Student: The target is a Tsi6 domain-containing protein from Pseudomonadota: MNERIELLLRAQNQCGKLMVMYPENITLQSIDSQIQYLIDLENGVTNDRSKLSQIIIGVQTAREIEGLDENAADIFYKVASEAKLM

The binder starts as this nanobody: QLQLVESGGGLVQAGGSMRLSCAASGTGRILLMGWHRQAPGKQRELVARIFGDLAKYDDSVKGRFTISRDNTKNTVYLQMNSLKVEDTAVYYCAALVVSPDLLNPEVSWYWGQGTQVTVSS

Co-folded model of the target and the binder:
């Protein structure tokens, strides 16, 4: 398993844990969907790279996640950086 | 379309135990699964929900109820121990399903038909 997939799965798990506490949080729902897209792209489930320009996890994290969970925010920032390399 | 089928309810004496099961079938990515309950004349309330190894419980059931899941079968369980008459309710399986829309995912809660749990003194 490559390090990119390990990061994405870790982020997905962290996002899901936050959604146990905040299931109606629209930003967490959006972050989850973006992470799933990145996983699907890296695993070859999709070849549609056009959505990479729509990734806004970094902005969402700065705006809404840092105040909720600093550890999750750190992980999501790494995802945002990694998405730029994809 | 997701469907949820509960099983395991029934009549049990106070102090006893009961295990509920809920199997999900159909399409959609299930993010969370859980249990809610509705006692006569009361509003439906959360009992427990789970993602991975993290669970959230209502305070009234902490230490007595355990939620668990089997992702390979899309099945969630509720082990209920030390049952009280106050636990009498219809128990509903719940699943949160997320659509694949990137920035504005559509989120829907799906519910089972419910299973009656009756705790006699």
């Amino acid at each position: 398993m490559n390090e990119r997939i390990e990061l994405l799965l870790r982020a997905q798990n962290q996002c899901g844990k936050l959604m146990v506490m905040y299931p109606e949080n629209i930003t967490l729902q959006s972050i989850d969907s973006q992470i799933q897209y990145l996983i699907d792209l890296e695993n070859g489930v999709t070849n549609d790279r056009s959505k990479l320009s729509q990734i806004i996890i970094g902005v969402q994290t700065a705006r809404e996640i840092e105040g909720l969970d600093e550890n999750a925010a750190d992980i999501f920032y790494k995802v945002a950086s990694e998405a730029k390399l994809m | 379309q997701l469907q949820l089928v509960e099983s395991g309810g029934g009549l049990v004496q106070a102090g006893g135990s009961m295990r509920l099961s809920c199997a999900a079938s159909g399409t959609g990515r299930i993010l969370l699964m859980g249990w809610h309950r509705q006692a006569p004349g009361k509003q439906r309330e959360l009992v427990a929900r789970i993602f991975g190894d993290l669970a959230k419980y209502d305070d009234s059931v902490k230490g007595r109820f355990t939620i668990s899941r089997d992702n390979t079968k899309n099945t969630v369980y509720l082990q209920m121990n030390s049952l009280k008459v106050e636990d009498t309710a219809v128990y509903y399986c719940a699943a949160l399903v997320v659509s694949p829309d990137l920035l504005n995912p559509e989120v829907s809660w799906y519910w089972g038909q419910g299973t009656q749990v009756t705790v006699s003194s």

How does it sit?

Tutor: The structures, and each swap's effect on binding, are computed rather than measured. Numbering is sequential, not an antibody scheme. The nanobody's Leu31, Leu32, Phe51 and Leu54 cover the target helix around Val20, while CDR3 lies along target Gln29 to Tyr37. Binder Arg29 and Asp53 form salt bridges with target Asp32 and Lys17, respectively. Each design builds on the running best and is compared with it.

Student: What do Phe51Ile, Lys56Leu and Pro105Ile do?

Tutor: They are expected to reduce affinity. Ile51 gains target Met19 but loses Asn13, Gly16 and Lys17. Leu56 shifts from target Met21 to Val20, and Ile105 keeps only target Ser30. Thinner packing may be responsible.

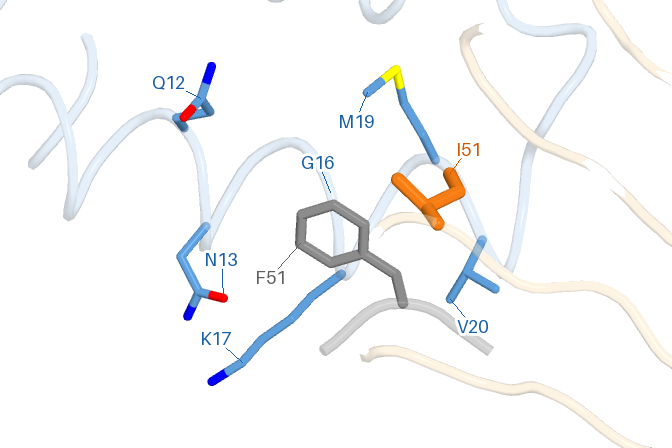
Phe51Ile near target Gly16, Met19 and Val20, with the old side chain gray, the new orange and the target blue. Throughout, dashed lines are the polar contacts of just the one model drawn; a bond that most other predictions lack is treated as absent in the text.

Student: And Gly52Arg, Val98Ile and Pro105Ile?

Tutor: Reduced affinity is expected. Arg52 reaches target Gln12, Asp32 and Gln36, and Ile98 meets target Gln29. Those gains may not offset Ile105 losing target Gln29 and Ser33, and Phe51 losing target Asn13 and Lys17.

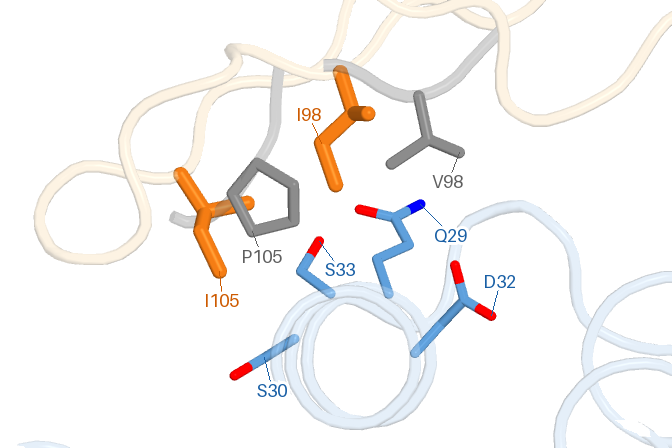
Pro105Ile and Val98Ile beside target Gln29, Ser30 and Ser33.

Student: What about Arg29Gln, Phe51Trp and Leu103Tyr?

Tutor: This design is expected to reduce affinity sharply, and has no reliable placement. Glutamine lacks the charge that paired with target Asp32, and the larger rings may crowd the interface.

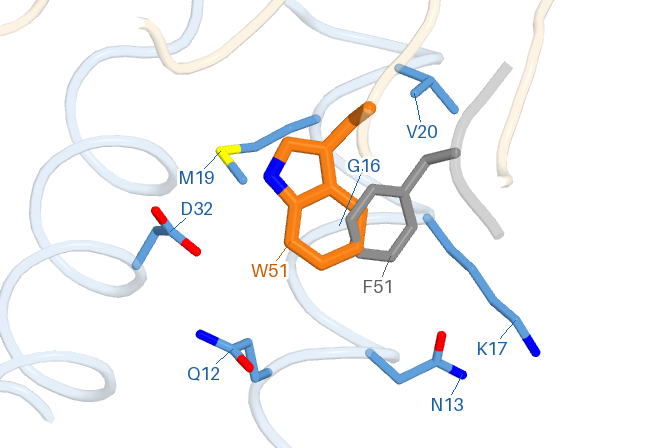
Phe51Trp near target Gly16, Lys17 and Val20.

Student: How do Arg49Ser, Phe51His and Val107Ile fare?

Tutor: A large reduction in affinity is expected. The pose is uncertain, but serine is probably too short for arginine's hydrogen bond to the backbone of target Val20, and histidine brings polarity to a greasy patch.

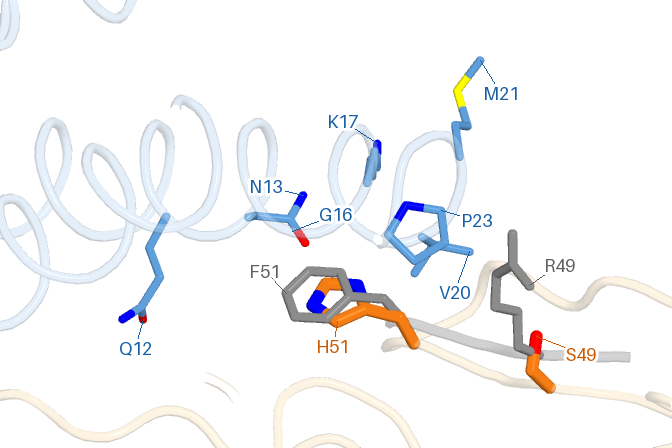
Phe51His and Arg49Ser near target Val20 and Pro23.

Student: And Leu32Met, Asp53Gly and Val107Leu?

Tutor: They are expected to reduce affinity greatly. Glycine cannot keep the salt bridge to target Lys17, though without a trustworthy pose that explanation is tentative.

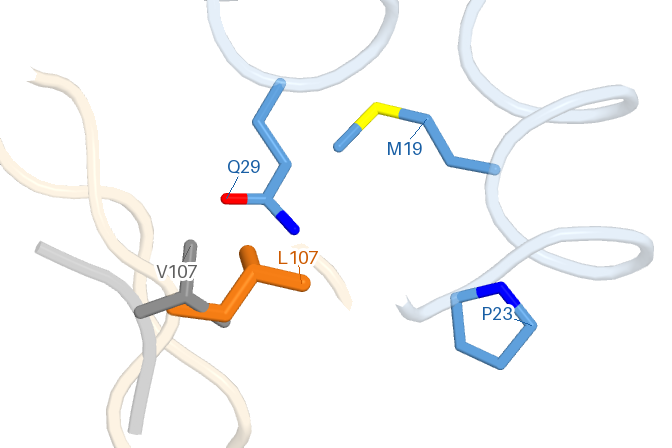
Val107Leu with target Met19, Pro23 and Gln29.

Student: What follows from Arg29His, Ile50Val and Pro105Gln?

Tutor: Expected affinity is much reduced, and the binding geometry is unresolved. Histidine probably gives up the salt bridge to target Asp32, while losing proline may loosen CDR3.

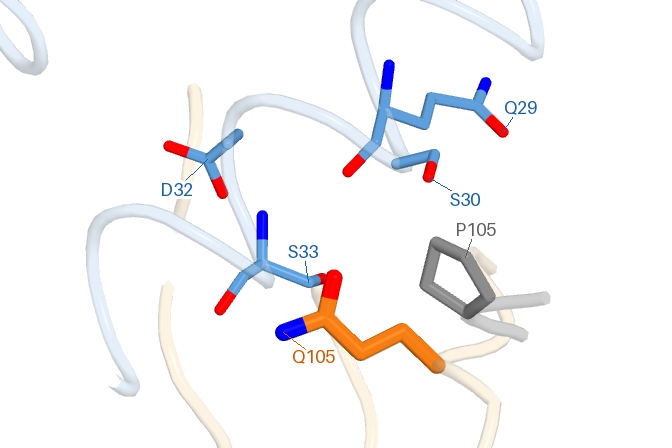
Pro105Gln, laid onto the earlier pose, near target Gln29, Ser30 and Ser33.

Student: What about Gly52Arg with Leu103Val?

Tutor: The pair is expected to enhance affinity, and becomes the running best. Where glycine made no lasting contact, Arg52 hydrogen-bonds to target Gln12 and Gln36. Val103 keeps the backbone hydrogen bond to target Ser30 and trades Gln34 for Gln54. Arginine's long polar reach plausibly helps, though it also appeared in a losing design.

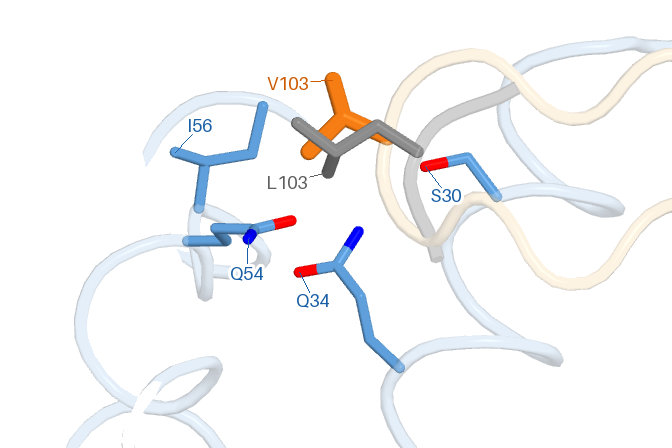
Leu103Val among target Ser30, Gln34, Gln54 and Ile56.

Student: And Lys56Leu with Pro105Ile?

Tutor: These are expected to reduce affinity. Leu56 still touches target Val20, and Ile105 adds target Ile26, so their own contacts don't explain it. The cost may lie in CDR1, which loses contacts with target Met19, Asp32 and Gln36.

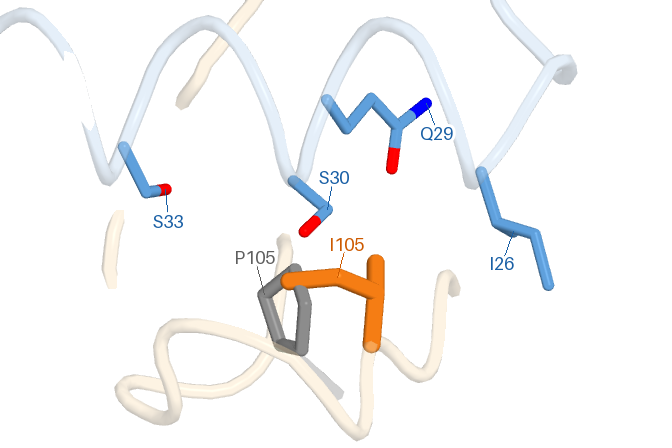
Pro105Ile beside target Ile26, Gln29 and Ser30.

Student: What do Pro100Arg and Trp109Val do?

Tutor: Greatly reduced affinity is expected. Trp109 rested against target Pro23 and hydrogen-bonded to Glu24; little valine does neither. Binder position 100 has no stable contact either way, but removing proline could alter the loop.

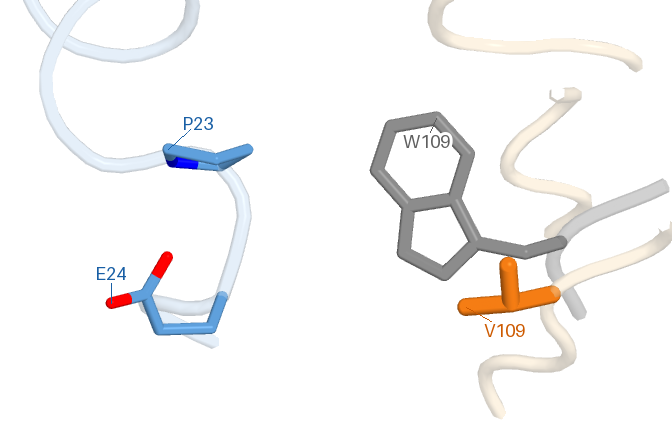
Trp109Val near target Pro23 and Glu24.

Student: How about Arg52Asn and Val107Ile?

Tutor: They are expected to reduce affinity steeply, and no dependable pose emerges. Asparagine is probably too short to span target Gln12 and Gln36 as arginine did.

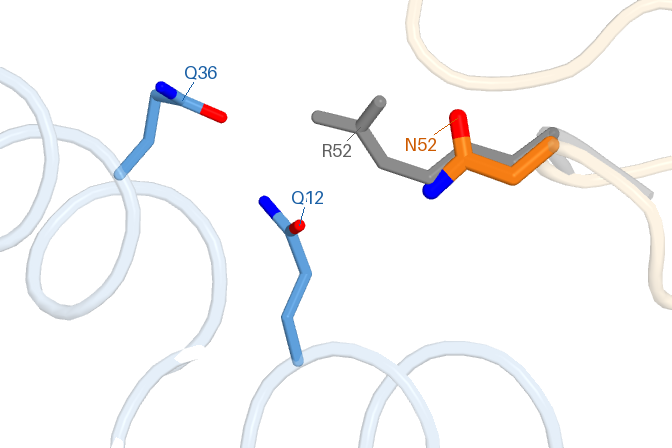
Arg52Asn, laid onto the earlier pose, with target Gln12 and Gln36.

Student: And Arg49Leu, Phe51Asp and Val107Asn?

Tutor: Expect a large reduction in affinity. Asn107 gains a hydrogen bond to target Gln29, but Leu49 loses the one to target Val20. Asp51 retains only target Gly16, and burying its charge there is probably costly.

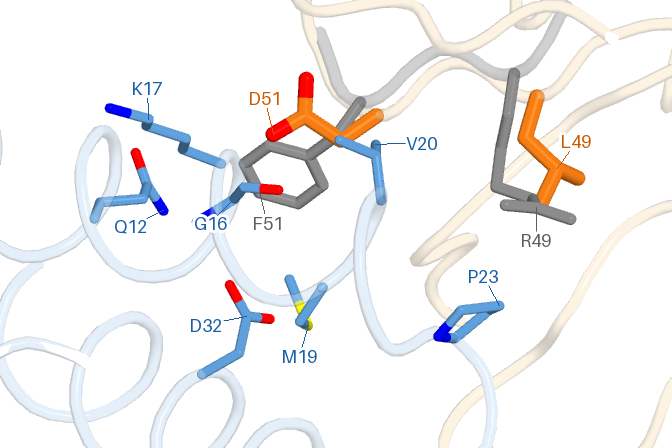
Phe51Asp and Arg49Leu near target Gly16, Val20 and Pro23.

Student: What about Phe51Ile, Val107Ser and Trp109Tyr?

Tutor: Enhanced affinity is expected, so all three join the running best. Ile51 exchanges target Gln12 for Val20 while keeping Gly16 and Met19, a plausible hydrophobic fit. Ser107 hydrogen-bonds to target Gln29, which valine simply touched. Tyr109 leans on target Glu24 without tryptophan's hydrogen bond, and Arg52 gains a salt bridge to target Asp32. Phe51Ile lost in other company, so context seems to matter.

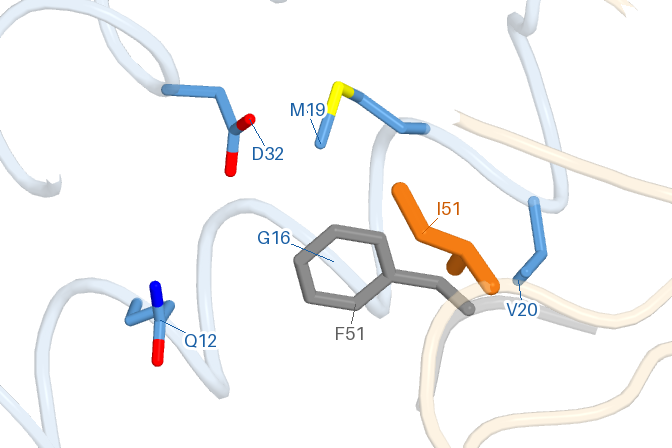
Phe51Ile against target Gly16, Met19 and Val20.

Student: How do Leu31Phe, Leu102Phe and Ser107Tyr fare?

Tutor: They are expected to reduce affinity markedly. Each ring touches more of the target, yet Ser107's hydrogen bond to target Gln29 goes, and Val103 loses target Ser30 and Ile56. The added bulk may displace neighbouring CDR3 residues.

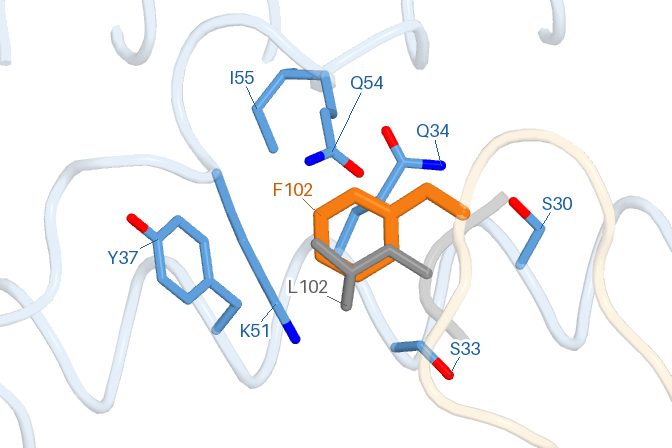
Leu102Phe among target Gln34, Tyr37, Lys51 and Gln54.

Student: And Leu32Phe, Val103Lys and Pro105Thr?

Tutor: Expected affinity is strongly reduced. Phe32 settles against target Pro23, but Lys103 loses target Ile56 and the backbone bond to Ser30, and Thr105 only grazes target Ile26. These polar replacements may unseat the loop.

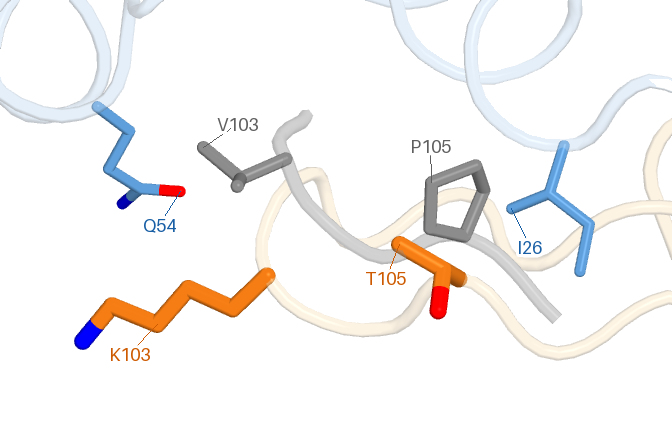
Val103Lys and Pro105Thr near target Ile26 and Gln54, with the old binder laid onto the new pose.

Student: What do Leu54Ile, Pro105Ile and Glu106Lys do?

Tutor: This design is expected to enhance affinity and becomes the running best. Ile54 adds target Val20 to Asn13, Gly16 and Lys17, perhaps improving hydrophobic packing. However, Ile105 loses target Ile26, Val103 loses its backbone bond to target Ser30, and binder position 106 still makes no persistent contact. The contacts explain the gain only partly.

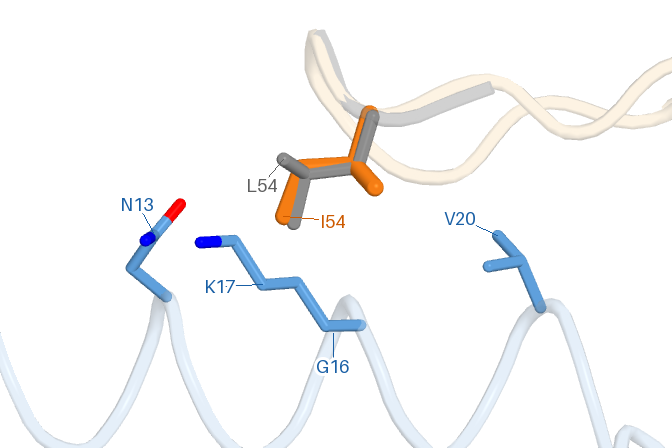
Leu54Ile beside target Asn13, Gly16, Lys17 and Val20.

Student: And Arg29Asn with Val103Ile?

Tutor: Affinity is expected to stay about level, so the running best stands. Asn29 drops arginine's hydrogen bond to target Ser33, perhaps offset by binder Asp101 gaining a backbone bond there and Ile103 adding target Gln34.

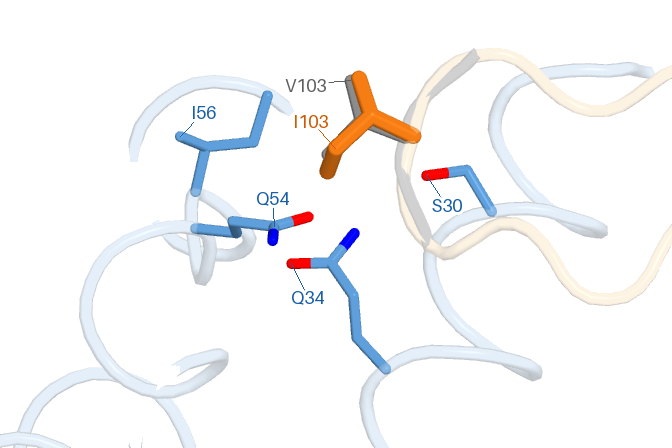
Val103Ile near target Gln34 and Ile56.

Student: Which design is best overall?

Tutor: The one carrying Phe51Ile, Gly52Arg, Leu54Ile, Leu103Val, Pro105Ile, Glu106Lys, Val107Ser and Trp109Tyr, which together are expected to enhance affinity greatly over the start: QLQLVESGGGLVQAGGSMRLSCAASGTGRILLMGWHRQAPGKQRELVARIIRDIAKYDDSVKGRFTISRDNTKNTVYLQMNSLKVEDTAVYYCAALVVSPDLVNIKSSYYWGQGTQVTVSS

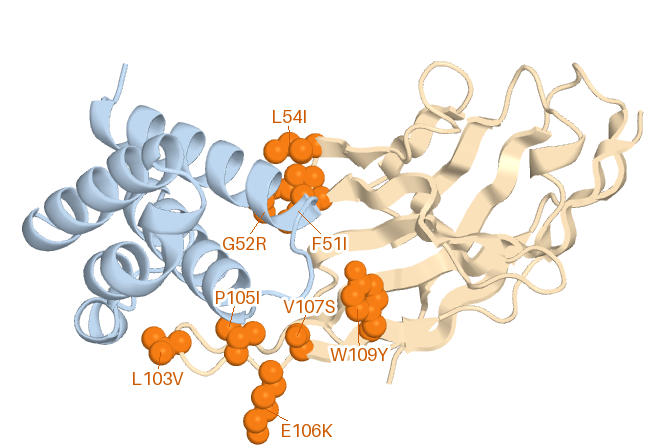
The whole final complex, target pale blue and binder pale orange, with side chains that differ from the start as orange spheres.

Student: So what does this target want?

Tutor: Swaps always came in groups, so individual roles are inferred. In CDR2, the predictions favor hydrophobic side chains at 51 and 54 over target Gly16 and Val20, Arg49 bonding to that valine's backbone, and Arg52 reaching target Gln12 and Asp32. In CDR3, they favor aliphatic residues at 102, 103 and 105 against target Tyr37, Ile56 and Ser30, a small hydrogen-bonding residue at 107 for target Gln29, and an aromatic at 109 beside target Glu24. They disfavor combinations that shorten Arg49 or Arg52, put charge at binder positions 51 or 103, make 105 polar, or add several bulky rings at once.